The target is a secreted protein from Nonomuraea, or possibly one domain of it.

Target sequence: MQTTWRRIQAGAAAVGAAAAITFGVPAEAQAAVGWLHFSGHDSVLDPPKGCHRMWAPEMTVVNNTDATVSFYGDVECFTNATAIIHSGKQGPVRKLTQSYLVWR

Starting binder sequence: SEEEIRELTEELKDLAMIRAGLERQLKENKEALAEARAAGEEATEDTYLPDGVSVSDVKEMIAFNKEDYAEALAKLEAAQ

Predicted complex (target, then binder):
């Protein structure tokens, strides 16, 4: 069983971004265990590892998962991280988030 | 399989792009620090990173990215 991260569209509806990007087969990608909470947005249980899209101007994040999560201003997690919230920690994300990466 | 090769190839590309972003962030920070210190300013290594981002965090992410890249590359080579 392969445990690789994948790019995944996260739960906030992408108003004006029409494409649901799916990899052809639902990956058995490893997921983090626990709750990821975003102020003003739905929480995510057991978020899959990899890059997730969302749209959030400024928020507080509570990372009750076993993975580190980093936040980005682009939609692909390819630019400078604007915040990093470690497992079991919480903190502000003070810049626009268009993607976040769930990793170890 | 052909699909597995395609998926691993895309994963390697994405991991490389993410790593390039992390390395660019370290480089920009190092340049900002050098400029500040040449001007006589006292600054810690995290001064020019966003709140909640440290040099050690970015380095840790790069280290994990390298491990993931090596694993994906080995799987790709085995699938060919």
């Amino acid at each position: 069983m392969q445990t690789t991260w994948r790019r995944i569209q996260a739960g906030a509806a992408a108003v004006g971004a029409a494409a649901a990007i799916t990899f052809g087969v639902p990956a058995e990608a490893q997921a983090a265990v626990g709750w990821l909470h975003f102020s003003g947005h739905d929480s995510v249980l057991d978020p899959p590892k990899g890059c997730h899209r969302m749209w959030a101007p400024e928020m507080t994040v509570v990372n009750n998962t076993d993975a580190t999560v980093s936040f980005y201003g682009d939609v692909e997690c390819f630019t400078n991280a604007t915040a990093i919230i470690h497992s079991g920690k919480q903190g502000p994300v003070r810049k626009l988030t268009q993607s976040y990466l769930v990793w170890r | 399989s052909e699909e597995e090769i395609r998926e691993l190839t895309e994963e390697l590309k994405d991991l490389a792009m993410i790593r390039a972003g992390l390395e660019r962030q370290l480089k920009e920070n190092k340049e900002a620090l050098a400029e500040a210190r040449a001007a006589g300013e006292e600054a810690t290594e995290d001064t020019y990173l966003p709140d909640g981002v440290s040099v050690s965090d970015v380095k840790e992410m790069i280290a994990f990215n390298k491990e993931d890249y090596a694993e994906a590359l080995a799987k790709l080579e085995a699938a060919q």

Structures and outcomes here are computed, not measured, and each change in binding reflects how a structure prediction model scores that variant's interface.

M17, in the binder's first helix, rests against the target's F78. What does M17K do?

Prediction: The design is inferior by the score and has no reliable pose. Lysine may bring an unwelcome charge to the aromatic ring.

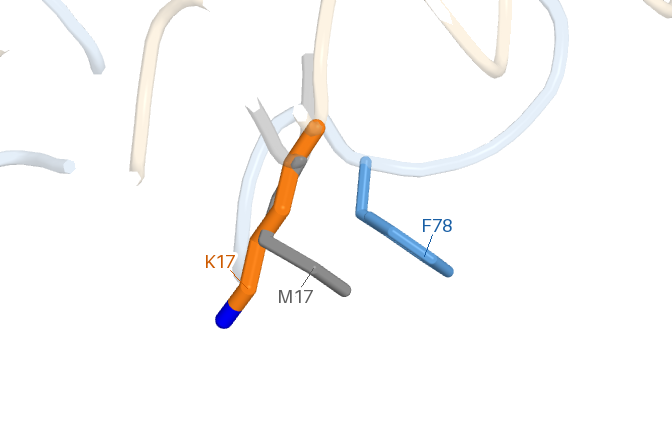
M17K beside target F78, with the old side chain gray, the new one orange and target residues blue. Dashes in these pictures mark polar contacts in a single prediction; a bond that most other predictions lack is treated as absent in the text.

In the second helix, D57 packs against target I84 and hydrogen-bonds to target H86. How does D57E fare?

Prediction: It is far inferior, and the model cannot place the binder confidently. The charge is unchanged, so the extra methylene probably makes a poor fit.

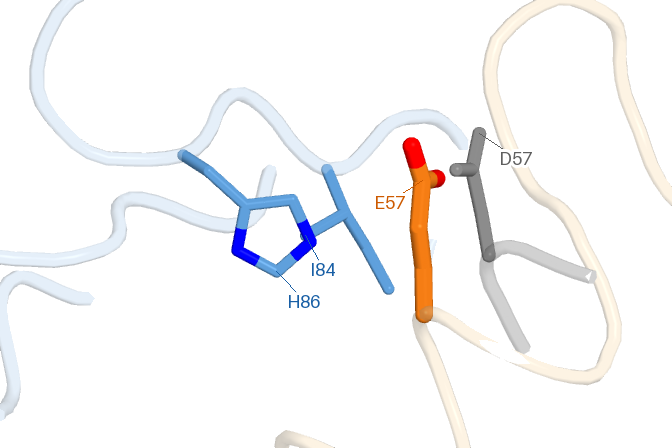
D57E with target I84 and H86.

What if M17, lying against target F78, is replaced through M17I?

Prediction: The score marks this design as far inferior, with an uncertain pose. Since branched isoleucine and charged lysine both lose ground, the site may prefer a flexible, uncharged chain.

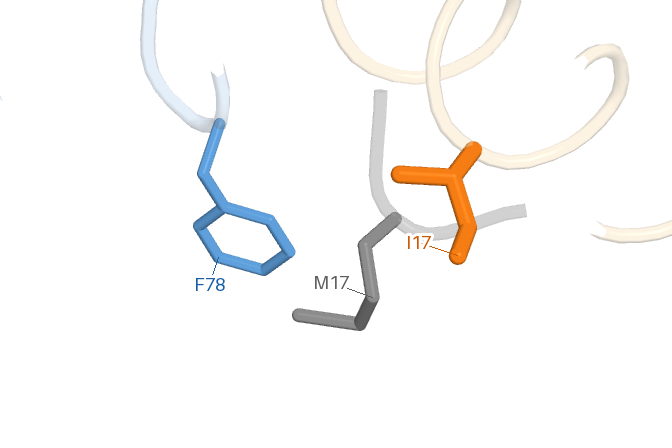
M17I next to target F78.

From the first helix, R24 hydrogen-bonds to the backbone of target F78. What follows from R24H?

Prediction: A far inferior design results, with no dependable placement. Histidine may lack the reach of arginine.

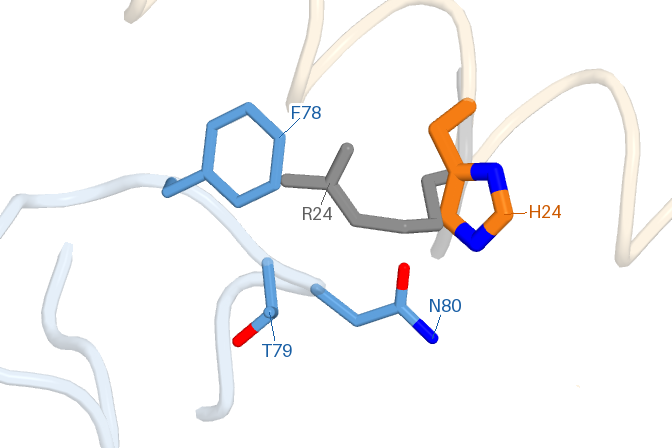
R24H with target F78, T79 and N80.

L15, also in the first helix, leans on target W5. What is the effect of L15G?

Prediction: This design is far inferior by the score, its pose unresolved. Glycine removes a hydrophobic side chain and probably loosens the helix too.

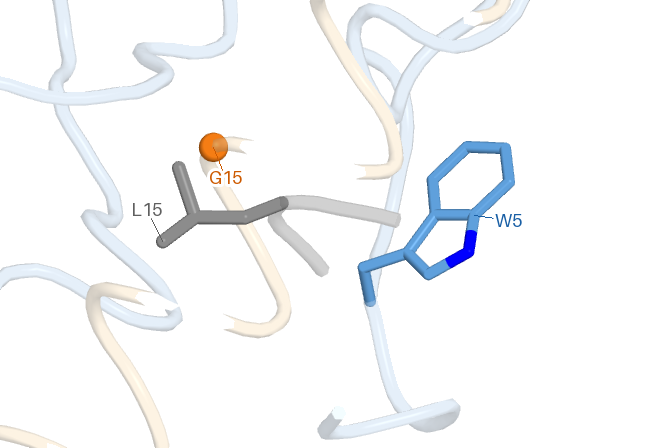
L15G beside target W5.

Binder M17 touches target F78, while its neighbor I18 packs against target W5, C77, F78 and L101. How do M17K and I18R perform together?

Prediction: The score is about level, so the working design stays. The binder shifts, and both K17 and R18 lie against F78. Because M17K alone is inferior, R18 appears to offset it.

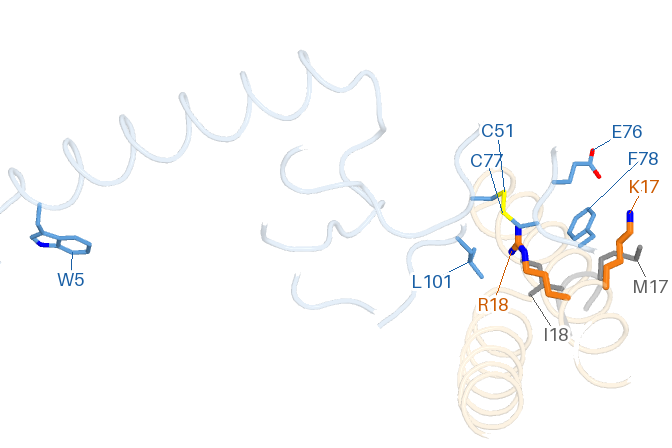
M17K and I18R with target W5, C51, E76, C77, F78 and L101.

D51, in the loop between the binder's helices, forms a salt bridge with target R94. What does D51P bring?

Prediction: It comes out far inferior, without a trustworthy pose. Proline removes the charge and constrains the backbone, either of which could unsettle the loop.

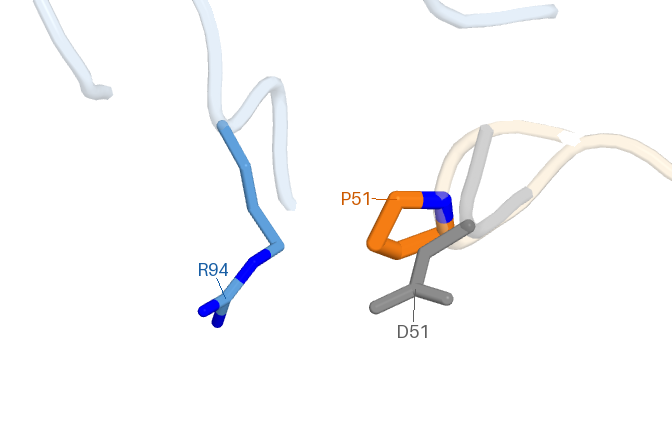
D51P near target R94.

E60, in the second helix, only grazes target W103. How does E60R compare?

Prediction: By the score it is far inferior, and its docking is uncertain. So light a contact explains little, though the reversed charge may suit this arginine-bearing target poorly.

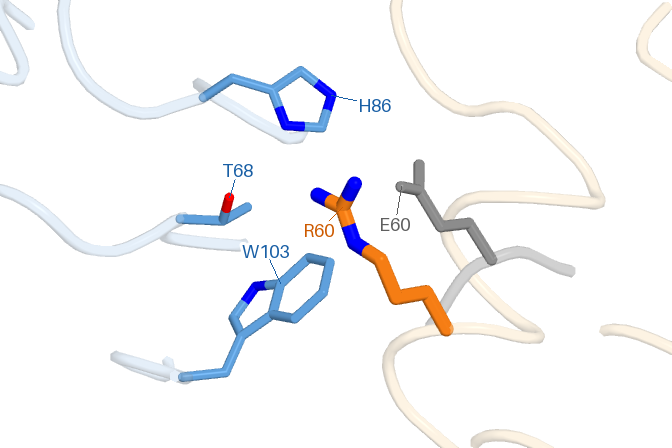
E60R with target T68, H86 and W103.

E10, in the first helix, makes no lasting contact with the target. What happens with E10A?

Prediction: The design is inferior and lacks a convincing pose. The contacts offer no explanation.

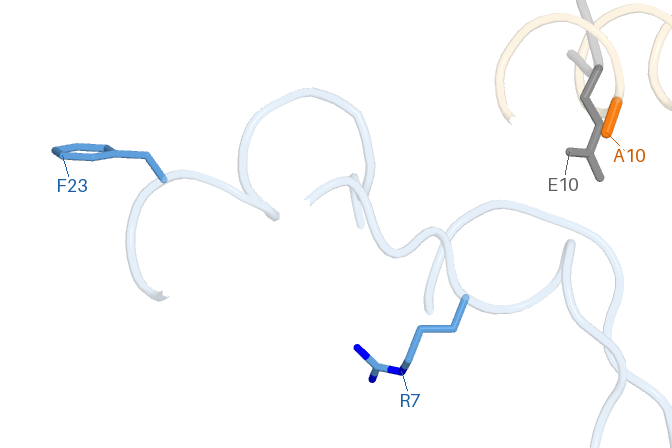
E10A with target R7 and F23.

In the first helix, Q25 packs against target N80 and hydrogen-bonds to the backbone of target A81. In the second, M61 sits on target S70, I84 and W103. What do Q25T and M61W do together?

Prediction: The pair is far inferior, leaving the binding mode unclear. Tryptophan may crowd the site, or threonine may be too short, but their effects cannot be separated.

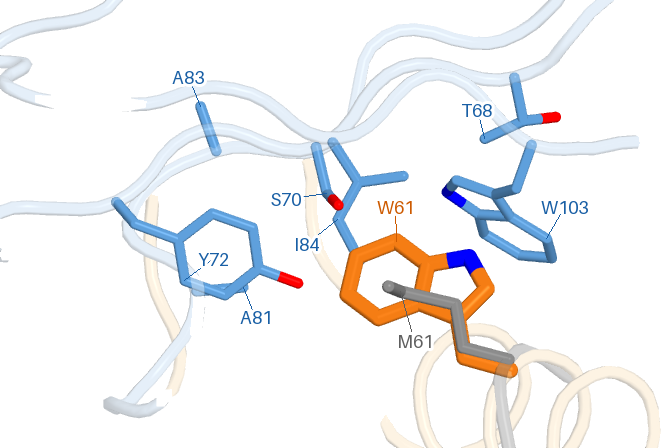
M61W laid onto the earlier design's pose, with target T68, S70, Y72, A81, A83, I84 and W103.

Early in the first helix, E7 has no stable target contact and E11 just brushes target W5. How do E7M and E11K fare as a pair?

Prediction: The score rates them inferior, and no firm pose emerges. The contacts do not say why, although the binder's loss of negative charge could matter.

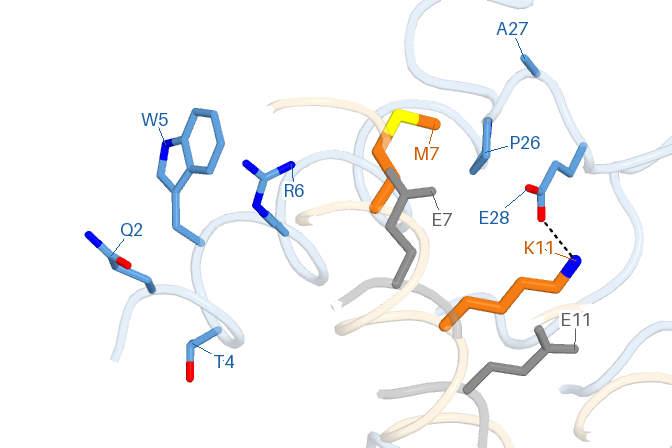
E7M and E11K with target Q2, T4, W5, R6, P26, A27 and E28.

G52, in the binder's loop, makes only glancing contact with target I84. What comes of G52Y?

Prediction: It is superior by the score and becomes the working design. The pose shifts, and Y52 packs against target R94. Binder D51 switches its salt bridge from R94 to target K95, binder V53 gains target A81, and binder P50 leaves target T82. The ring probably supplies packing surface that glycine cannot, helping to reseat the loop.

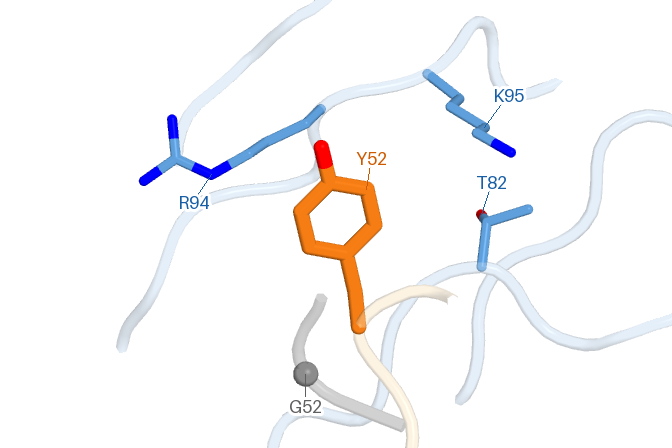
G52Y with target T82, R94 and K95.

Binder I18 now packs against target F78, L101 and W103, and binder E60 lightly touches target H86. What do I18R and E60M achieve?

Prediction: Together they are superior, and both enter the working design. R18 still packs against F78 and L101 and adds a hydrogen bond to the backbone of target E76, while M60 settles against H86. Arginine's hydrocarbon stem and polar tip may suit this mixed surface, and methionine may cover the histidine ring better, but neither can be credited alone. Binder R24 loses its bond to the F78 backbone, so that bond seems dispensable here.

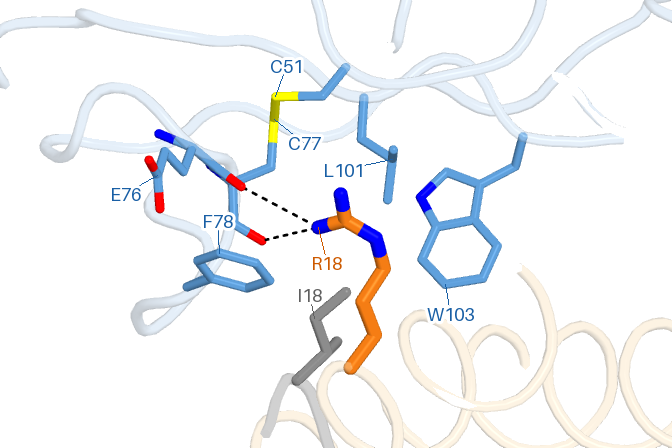
I18R with target C51, E76, C77, F78, L101 and W103.

K75, late in the second helix, has no persistent target contact in the working design. What does K75Q change?

Prediction: The design is far inferior. Q75 makes no lasting contact either, yet the binder moves. Its R18 loses the bond to target E76, and its Y52 loses packing on target A83 and a backbone hydrogen bond with target I84. Local contacts do not explain these distant losses.

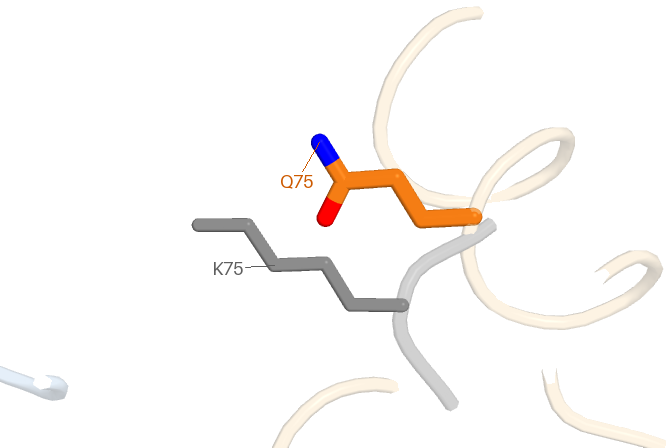
K75Q, with no target residue near enough to draw.

Binder D57 still packs against target I84 and hydrogen-bonds to target H86. How does D57E behave in the present working design?

Prediction: Once more it is far inferior by the score. E57 keeps both contacts and also packs against H86, but binder R18 loses its bond to target E76 and binder Y52 leaves target G91. The longer side chain may hold its partners at the expense of the fit elsewhere.

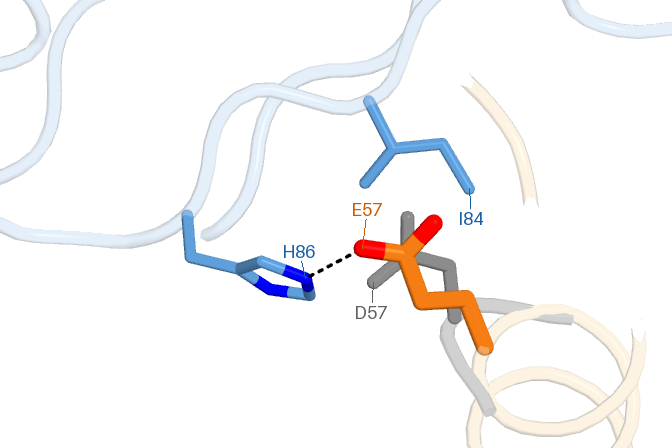
D57E in the current design, with target I84 and H86.

F64, in the second helix, lies against target W103 and R104. What is the outcome of F64W?

Prediction: The score finds it far superior, and W64 joins the working design. It keeps both contacts and reaches target T68, although binder R18 slips off target L101. The larger indole ring probably covers this patch of target strands more fully.

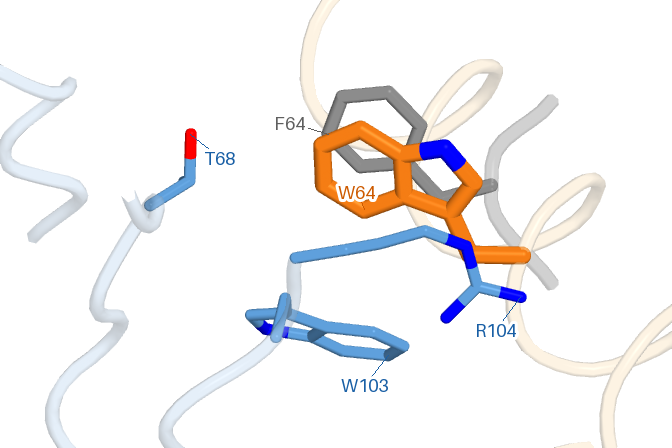
F64W with target T68, W103 and R104.

Binder Q25 packs against target N80 and A81 and hydrogen-bonds to the A81 backbone. E71, in the second helix, sits near the like-charged target E28. What do Q25T and E71H yield?

Prediction: The combination is inferior and is not kept. H71 removes the like-charge pairing but scarcely touches target E28, and T25 keeps the hydrogen bond while losing the packing. Binder R24 regains the target F78 backbone and binder D57 packs against target H86, but binder R18 and Y52 lose bonds to the backbones of target C77 and T82, respectively. Both designs containing Q25T are inferior, which casts suspicion on it without isolating it.

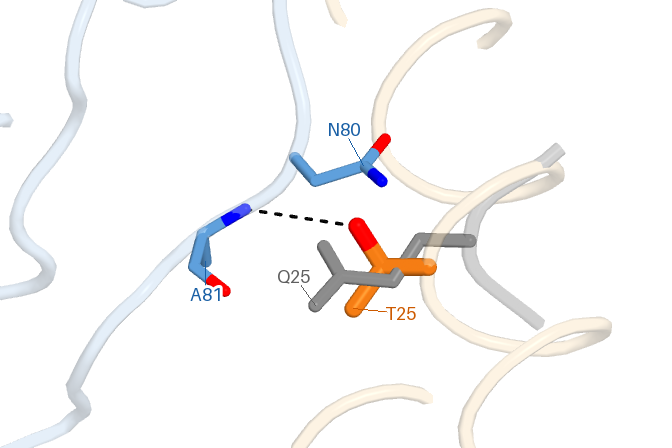
Q25T with target N80 and A81.

Binder D51 packs against target T82 and forms a salt bridge with target K95. What does D51S do?

Prediction: The score is essentially unchanged, and the working design keeps D51. S51 only skims target A81 and T82. Binder Y52 loses its backbone bond with T82, and binder M60 leaves target H86. The salt bridge thus seems optional here, hinting that proline's earlier cost comes from its backbone constraint, though the pose there differs.

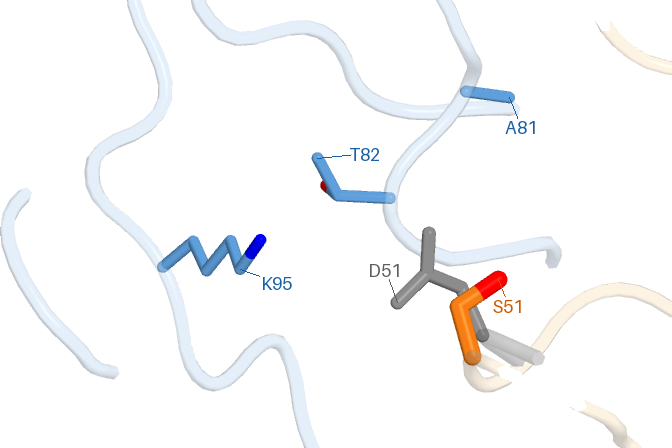
D51S with target A81, T82 and K95.

The best design overall carries I18R, G52Y, E60M and F64W. It is far superior to the start by the score, and its predicted interface is confident.

Final binder sequence: SEEEIRELTEELKDLAMRRAGLERQLKENKEALAEARAAGEEATEDTYLPDYVSVSDVKMMIAWNKEDYAEALAKLEAAQ

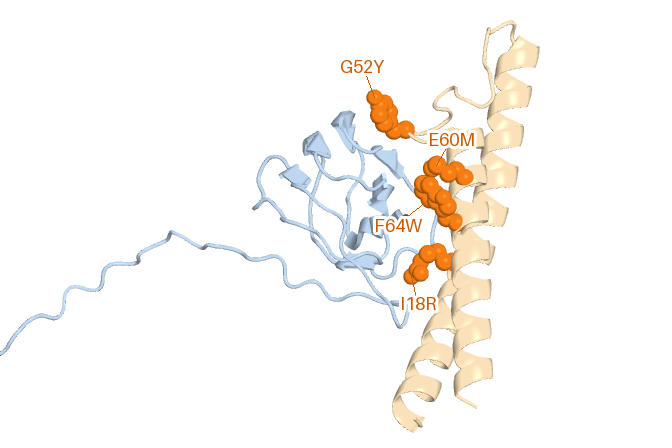
The final complex, with the target pale blue, the binder pale orange and side chains that differ from the start as orange spheres.

The predictions favor a binder that grips this target with both helices and the loop between them. In the first helix, D14, M17 and R18 gather around target F78, with flexible methionine preferred at 17 and the arginine bonding to the backbone of target E76 and C77. Binder Q25 and E28 supply polar contacts at target N80 and A81.

In the loop, the model favors aromatic Y52, which finally packs against target A83, I85 and P92 while its backbone pairs with target T82 and I84. Binder V53 adds hydrophobic packing, and position 51 accepts aspartate or serine.

The second helix does best with short, acidic D57 at target H86, methionines at 60 and 61 over target H86, I84 and W103, and a large aromatic at 64 across target T68, W103 and R104. Binder E67 and D68 form salt bridges with target R104, and binder K75 ends up forming one with target E28.

The predictions disfavor glycine at binder position 15, isoleucine or an uncompensated lysine at 17, histidine at 24, proline at 51, glutamate at 57, arginine at 60 and glutamine at 75. They also argue against assuming that residues with little target contact, such as the first helix's early glutamates, are free to change.